# An antibody Fv against a putative Fis-like DNA-binding protein

An aspartate juts from a helix of our target, a putative bacterial Fis-like DNA-binding protein, into the loops of an antibody light chain. The heavy chain covers the neighbouring helical surface and the target's tail. Every structure and binding effect we discuss is computed rather than measured.

The target: MVNGKKHTSTRKTSARHRDSVVQLRNKPLRDLTGDALRSYFRDLNGHRPNALYDLVLGEVEPPLFEAVLDYTGGNQSRAAEILGLNRATLRKKLKQYELLG

The starting Fv: VH: DVQLQESGPSLVKPSQTLSLTCSVTGDSSPYAARSWIRKFPGNRLEYMGFVGPLGSTDYNPSLKSRISITRDTSKNQYYLDLNSVTTEDTATYYCANWLGSYWGQGTLVTVSA VL: DIVLTQSPATLSVTPGNSVSLSCRASQSVGNTLHWYQQKSHESPRLLIKYASNLESGIPSRFSGSGSGTDFTLSINSVETEDFGMYFCQQRRSSPYTFGGGTKLEIK

This is the structural model for those sequences.
Amino acid sequence: MVNGKKHTSTRKTSARHRDSVVQLRNKPLRDLTGDALRSYFRDLNGHRPNALYDLVLGEVEPPLFEAVLDYTGGNQSRAAEILGLNRATLRKKLKQYELLG
Amino acid sequence: DVQLQESGPSLVKPSQTLSLTCSVTGDSSPYAARSWIRKFPGNRLEYMGFVGPLGSTDYNPSLKSRISITRDTSKNQYYLDLNSVTTEDTATYYCANWLGSYWGQGTLVTVSA
Amino acid sequence: DIVLTQSPATLSVTPGNSVSLSCRASQSVGNTLHWYQQKSHESPRLLIKYASNLESGIPSRFSGSGSGTDFTLSINSVETEDFGMYFCQQRRSSPYTFGGGTKLEIK
Repeated sequence: MVNGKKHTSTRKTSARHRDSVVQLRNKPLRDLTGDALRSYFRDLNGHRPNALYDLVLGEVEPPLFEAVLDYTGGNQSRAAEILGLNRATLRKKLKQYELLG
Repeated sequence: DVQLQESGPSLVKPSQTLSLTCSVTGDSSPYAARSWIRKFPGNRLEYMGFVGPLGSTDYNPSLKSRISITRDTSKNQYYLDLNSVTTEDTATYYCANWLGSYWGQGTLVTVSA
Repeated sequence: DIVLTQSPATLSVTPGNSVSLSCRASQSVGNTLHWYQQKSHESPRLLIKYASNLESGIPSRFSGSGSGTDFTLSINSVETEDFGMYFCQQRRSSPYTFGGGTKLEIK
């Protein structure tokens, strides 16, 4: 959930988690992204990175889109509005991630 | 269309490693996540894990010490390794995309002495 | 782990009649609940995503409802091709568990 709740660090039960730029295991999302990239570079096993920008987006955009689609009950037009994307762009990205169905 | 197909041995001995390959063809995306799911005798389905386009993984905690899911993007292949198998690991193994809109045909693996 | 309890375990129906299948979650999964059909010797087939969103290519006699903990898959006017197993899956929290299934069979 992109959250409508406030962001004091005080722990509360909530209709929403955390949240809502979520800190996982006390790490900001930006740090988790860096961790994933360090792991990726470590595991290249001699191969050159290719299309890294799109690979990184492929880790981040699908869970973002699914969270918004959960919020909208699958309504893509409303999801696009919330995301600040035009509907055609969202649909293209969903197809790219095999989330369009 | 995207086509997925599992391959590997149909019979594995207890204590060995079960290794399966998911081959992906058709209009597939290198940016999609792939999942492994298994169906036990008696029609129980179990989510095993997935791997994302950067190689990040999520594993069912019940399998965490034994499971490894990896990918080779140049071959468009995804691999399941399950260590130290027992007869309880006898199941039909499926690969699928994350949404669950594409599934392989499944491969039956029997673990038997 | 979030436990999904499907009921009934077996549902016998005469073609033409309508049925409802239940999936109850042990804690809230929001709308992140999907339904699959699996016929004998086939792979699972996604029917409904996000509790109520019908997957492309699935006949309109299938519908889903519910949110949170209580979910229903409805089939209006069951056809002979609909017999088989039906599973729900939650994707809110890992591990992404499945229900135990409902077998829909001819009466």

HC and LC mark the binder's heavy and light chains, each numbered sequentially. Residues without a prefix are the target's. We compare each mutant with the working design, the best one so far.

## The light-chain edge and CDR-H2

We begin with HC Tyr102→Arg and LC Asn31→His. The tyrosine grazes Glu98, and the asparagine hydrogen-bonds with that aspartate, Asp70. This mutant is predicted to bind more strongly and becomes the working design. The arginine only brushes Gly101, while the histidine keeps the hydrogen bonds and rests against Asp70 and Gly73. That added contact may help, but we cannot divide the credit.

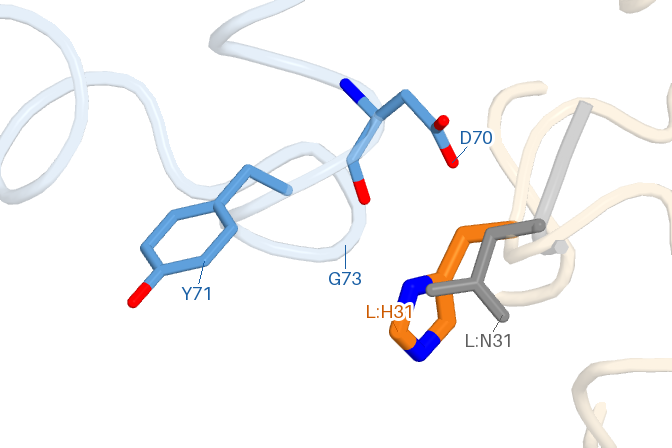
LC Asn31→His beside Asp70, Tyr71 and Gly73, with the old side chain gray, the new one orange and target residues blue. The close-ups each come from a single predicted structure, whose polar contacts are dashed; the text follows the consensus of the predictions, so the two can differ.

Next come HC Pro53→Asp and HC Leu54→Phe. The proline lies against Gly58 and Glu59, and the leucine nestles among Tyr40, Leu55, Val56 and Glu59. In the model, the pair renders the binder less sticky. Phenylalanine reaches further, to Leu37 and Leu52, but aspartate brings negative charge close to Glu59, and repulsion may outweigh any gain.

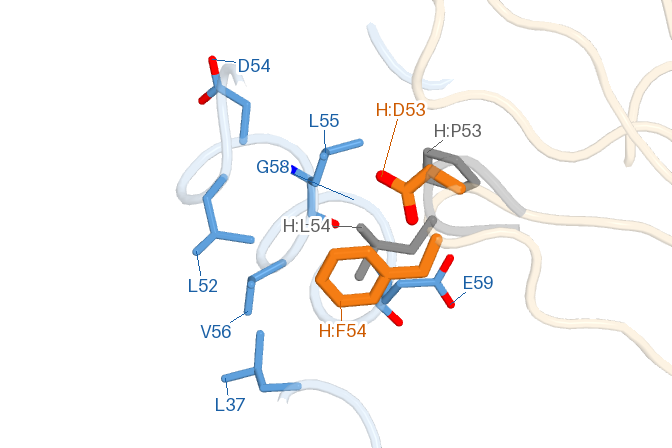
HC Pro53→Asp and HC Leu54→Phe near Leu37, Leu52, Leu55 and Glu59.

LC Tyr50→Thr replaces a ring covering Leu69, Asp70 and Gly74. With it in place, predicted binding is looser. Threonine just skims Gly74, so it seems too short to cover this helix end.

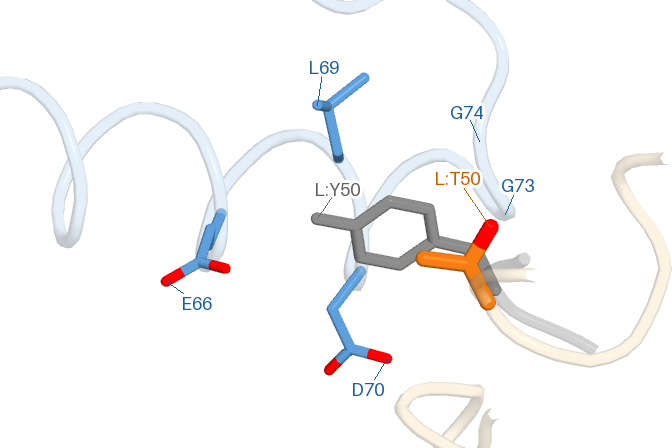
LC Tyr50→Thr with Leu69, Asp70 and Gly74.

## The heavy-chain loops

Now we combine HC Gly52→His and HC Leu99→Val. The glycine hardly meets Glu59, and the leucine touches the target's own Leu99. The mutant is expected to bind less strongly. Valine keeps that contact, and histidine leans on Glu59, but HC Pro53 loses Gly58 and Glu59. Crowding could be responsible, as could the shorter valine.

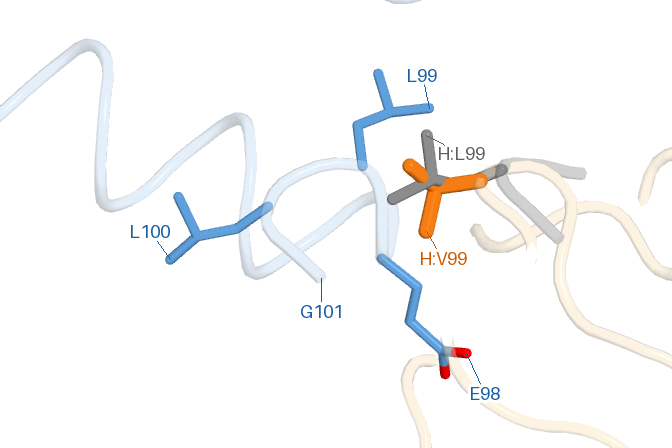
HC Leu99→Val with the target's Glu98, Leu99 and Leu100.

HC Ser29→Arg changes a CDR-H1 residue that hydrogen-bonds to the Gln96 backbone and, through its own backbone, to Glu98. It renders the modelled binder far less sticky. The arginine forms a salt bridge with Glu98, but HC Arg34 loses its own, and HC Ala32 loses contact there too. The newcomer apparently competes for a charge that already has a partner.

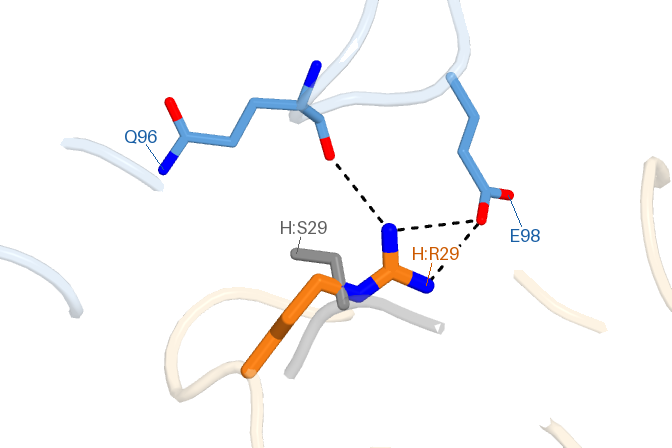
HC Ser29→Arg with Gln96 and Glu98.

Consider HC Pro53→His with LC Thr32→Tyr. The proline sits against Gly58 and Glu59, and the threonine hydrogen-bonds to Asp70. With both replacements, predicted binding is far looser. The model finds no reliable arrangement of the complex, so contacts cannot tell us why.

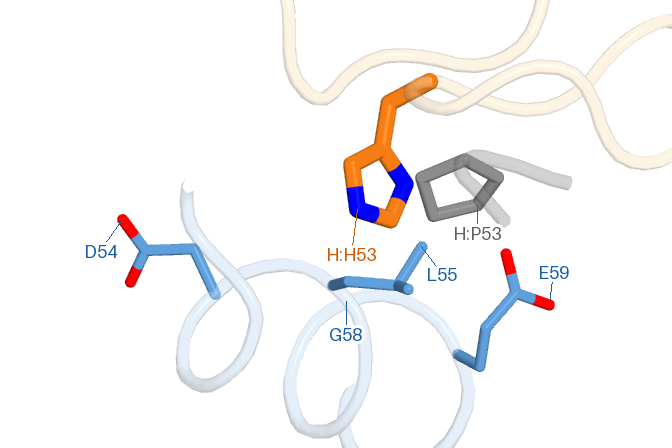
HC Pro53→His near Leu55, Gly58 and Glu59.

HC Leu99→Thr returns to the CDR-H3 leucine that meets the target's Leu99. This mutant is predicted to bind less strongly. Threonine still touches that residue, as valine does. Both are shorter and branch near the backbone, which suggests that leucine's longer nonpolar side chain fits better.

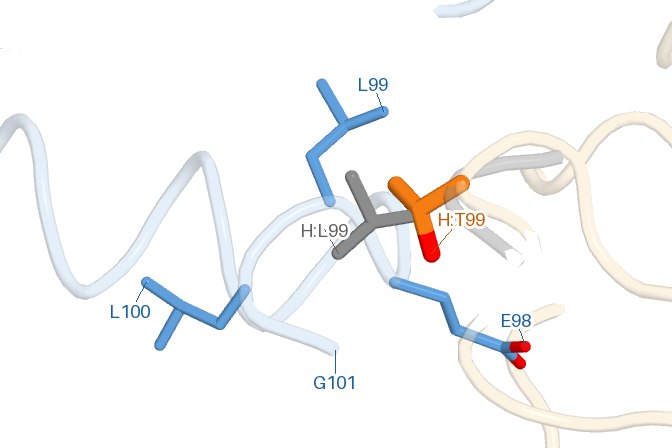
HC Leu99→Thr with the target's Leu99, Leu100 and Gly101.

## Around Asp70 and Glu59

LC Thr32→Ser removes a methyl group from a residue hydrogen-bonded to Asp70. The replacement makes the modelled binder stickier, and we carry it forward. Serine keeps the backbone hydrogen bond, though not the side-chain one. HC Trp98 gives up its hydrogen bond to Glu66 and gains contact with the target's Leu99, while LC Tyr50 reaches Glu66 and Gly73. Perhaps the smaller residue lets these rings settle.

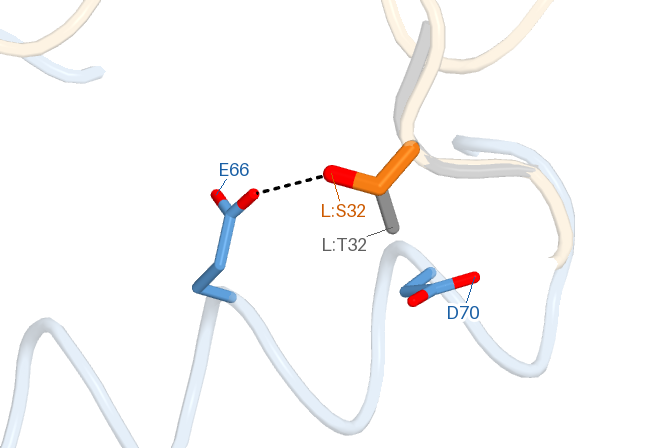
LC Thr32→Ser with Glu66 and Asp70.

We next pair HC Leu54→His with LC His31→Lys. The leucine occupies the patch around Tyr40, Leu55 and Val56, and the histidine lies against Asp70 and Gly73. With these installed, the binder is expected to hold more loosely. The new histidine shifts toward Asp54, leaving Tyr40 and Val56, and lysine gains no salt bridge with Asp70. Lost packing at either position could explain the result.

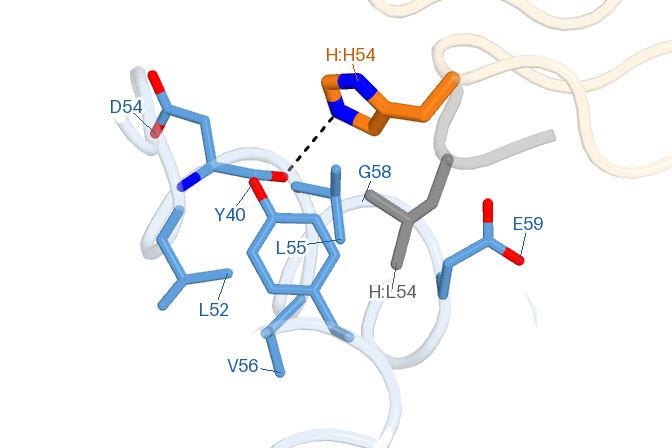
HC Leu54→His among Tyr40, Asp54, Leu55 and Val56.

HC Ser56→Phe replaces a hydrogen-bond partner of Glu59. The mutant is predicted to bind more strongly and becomes the working design. Its ring spans Val2, Ala36 and Glu59, and LC Ser32 gains a side-chain hydrogen bond to Asp70. Burying nonpolar surface is plausibly worth more here than serine's hydrogen bond.

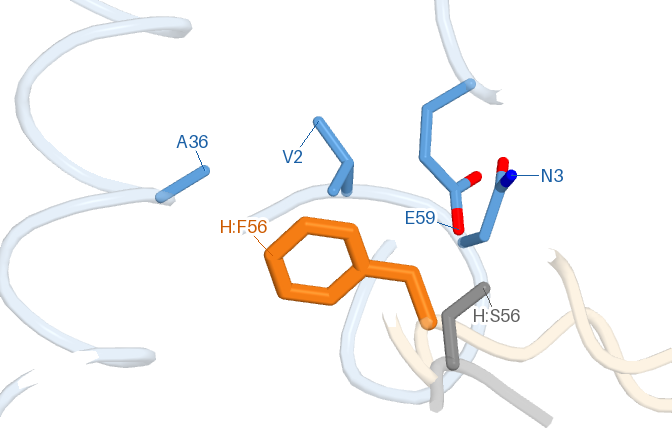
HC Ser56→Phe with Val2, Ala36 and Glu59.

## The target's tail and the surrounding loops

LC Glu55→Val alters a residue resting against the terminal Gly101. In the model, the binder is about as sticky as before, so we keep glutamate. Valine makes only glancing contact, suggesting that this edge contributes little.

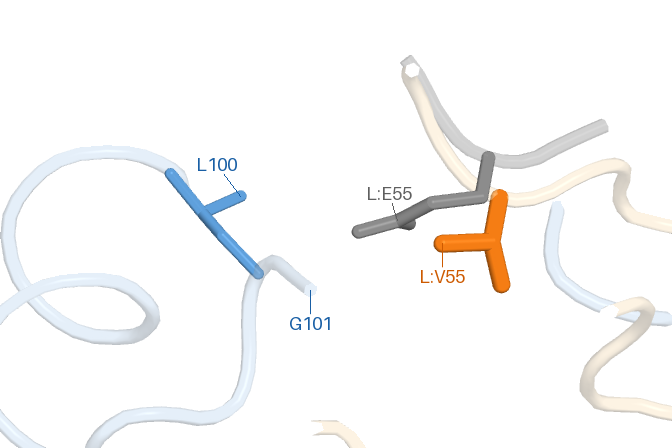
LC Glu55→Val with Leu100 and Gly101.

Now take HC Ala33→Phe with HC Arg102→Tyr. The alanine has no lasting target contact, and the arginine brushes Gly101. With both in place, predicted binding loosens. Phenylalanine meets Glu59 and Pro62, and the restored tyrosine hydrogen-bonds to the Gly101 backbone, but HC Phe56 loses Glu59. The two phenylalanines may compete, although the loss of arginine could also matter.

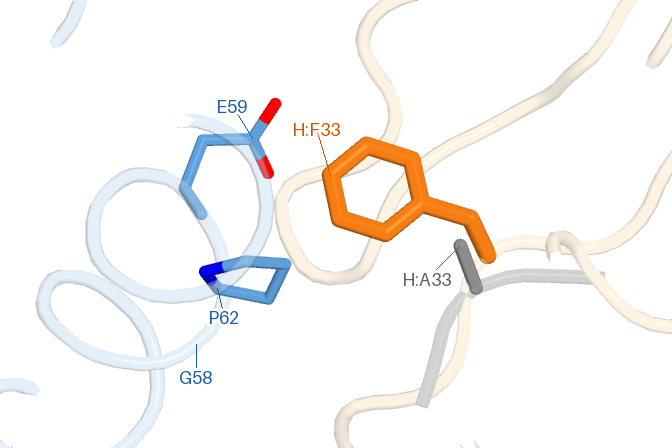
HC Ala33→Phe with Gly58, Glu59 and Pro62.

HC Ala32→Lys comes with HC Phe56→Met. The alanine touches Tyr97 and Glu98, while the phenylalanine covers Val2, Ala36 and Glu59. This mutant is expected to bind less strongly. Lysine retains only Glu98, methionine retains only Ala36, and HC Ser29 loses its hydrogen bonds. Either a disturbed CDR-H1 or the missing ring could account for the drop.

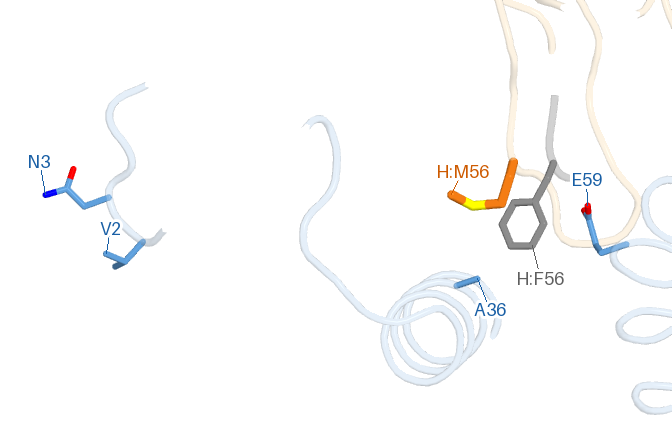
HC Phe56→Met with Val2, Ala36 and Glu59.

We turn to HC Asp58→Phe and LC Arg92→Glu. The aspartate grazes Gly4, and the arginine forms a salt bridge with Asp70. Together, the replacements render the modelled binder far less sticky. Phenylalanine finds no stable partner, glutamate puts like charge beside Asp70, and LC His31 and LC Ser32 each lose some contact there. Charge reversal is the likely cause, though it is not tested alone.

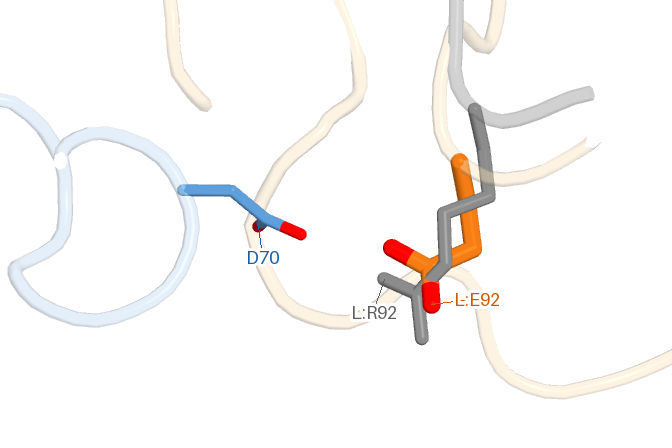
LC Arg92→Glu beside Asp70.

LC Lys49→Thr changes a framework residue that now scarcely reaches Leu100. With threonine there, predicted binding is about the same, and lysine stays. Threonine makes no consistent contact, so this position appears peripheral.

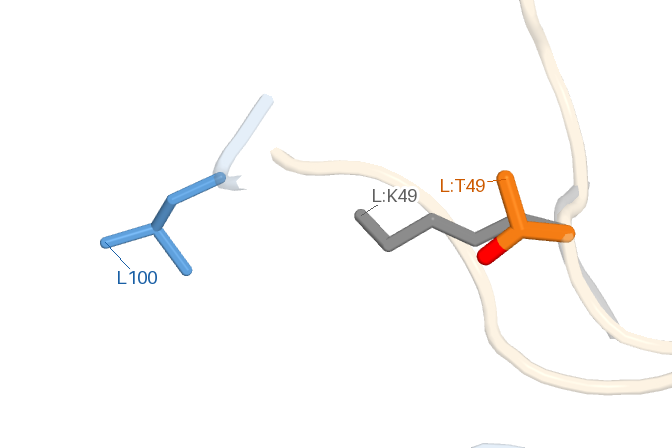
LC Lys49→Thr near Leu100.

HC Pro53→Tyr replaces, on its own, the proline against Gly58 and Glu59. The mutant is predicted to bind far less strongly. Tyrosine touches Leu55 instead, HC Tyr31 loses Leu55, and HC Leu54 loses Tyr40 and Val56. Every mutant lacking this proline fares worse, suggesting that its compact, rigid ring positions its neighbours.

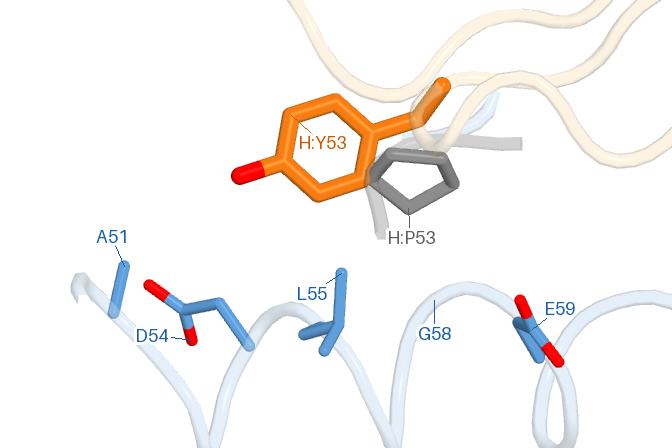
HC Pro53→Tyr with Asp54, Leu55, Gly58 and Glu59.

## The whole interface

The best design carries HC Ser56→Phe, HC Tyr102→Arg, LC Asn31→His and LC Thr32→Ser. It is predicted to bind far more strongly than the start, with a confidently modelled interface.

Its sequence: VH: DVQLQESGPSLVKPSQTLSLTCSVTGDSSPYAARSWIRKFPGNRLEYMGFVGPLGFTDYNPSLKSRISITRDTSKNQYYLDLNSVTTEDTATYYCANWLGSRWGQGTLVTVSA VL: DIVLTQSPATLSVTPGNSVSLSCRASQSVGHSLHWYQQKSHESPRLLIKYASNLESGIPSRFSGSGSGTDFTLSINSVETEDFGMYFCQQRRSSPYTFGGGTKLEIK

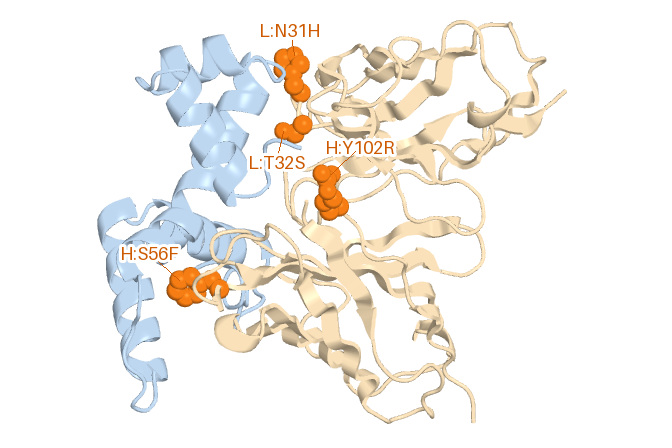
The final complex, with the target pale blue, the binder pale orange and side chains that differ from the start as orange spheres.

So what does this target want? Around Asp70, the predictions favor a positive charge at LC Arg92, a small hydroxyl at LC Ser32, and rings at LC His31 and LC Tyr50. Near Glu59, they favor compact HC Pro53, nonpolar HC Leu54 against Tyr40, Leu55 and Val56, and aromatic HC Phe56 reaching Val2 and Ala36. At the tail, they favor small, polar HC Ser29, the salt bridge from HC Arg34 to Glu98, and leucine at HC 99. LC positions 49 and 55 appear more forgiving.

The predictions argue against negative charge beside Asp70 or Glu59, bulk at HC 53, shorter side chains at LC 50 or HC 99, and an arginine that competes for Glu98.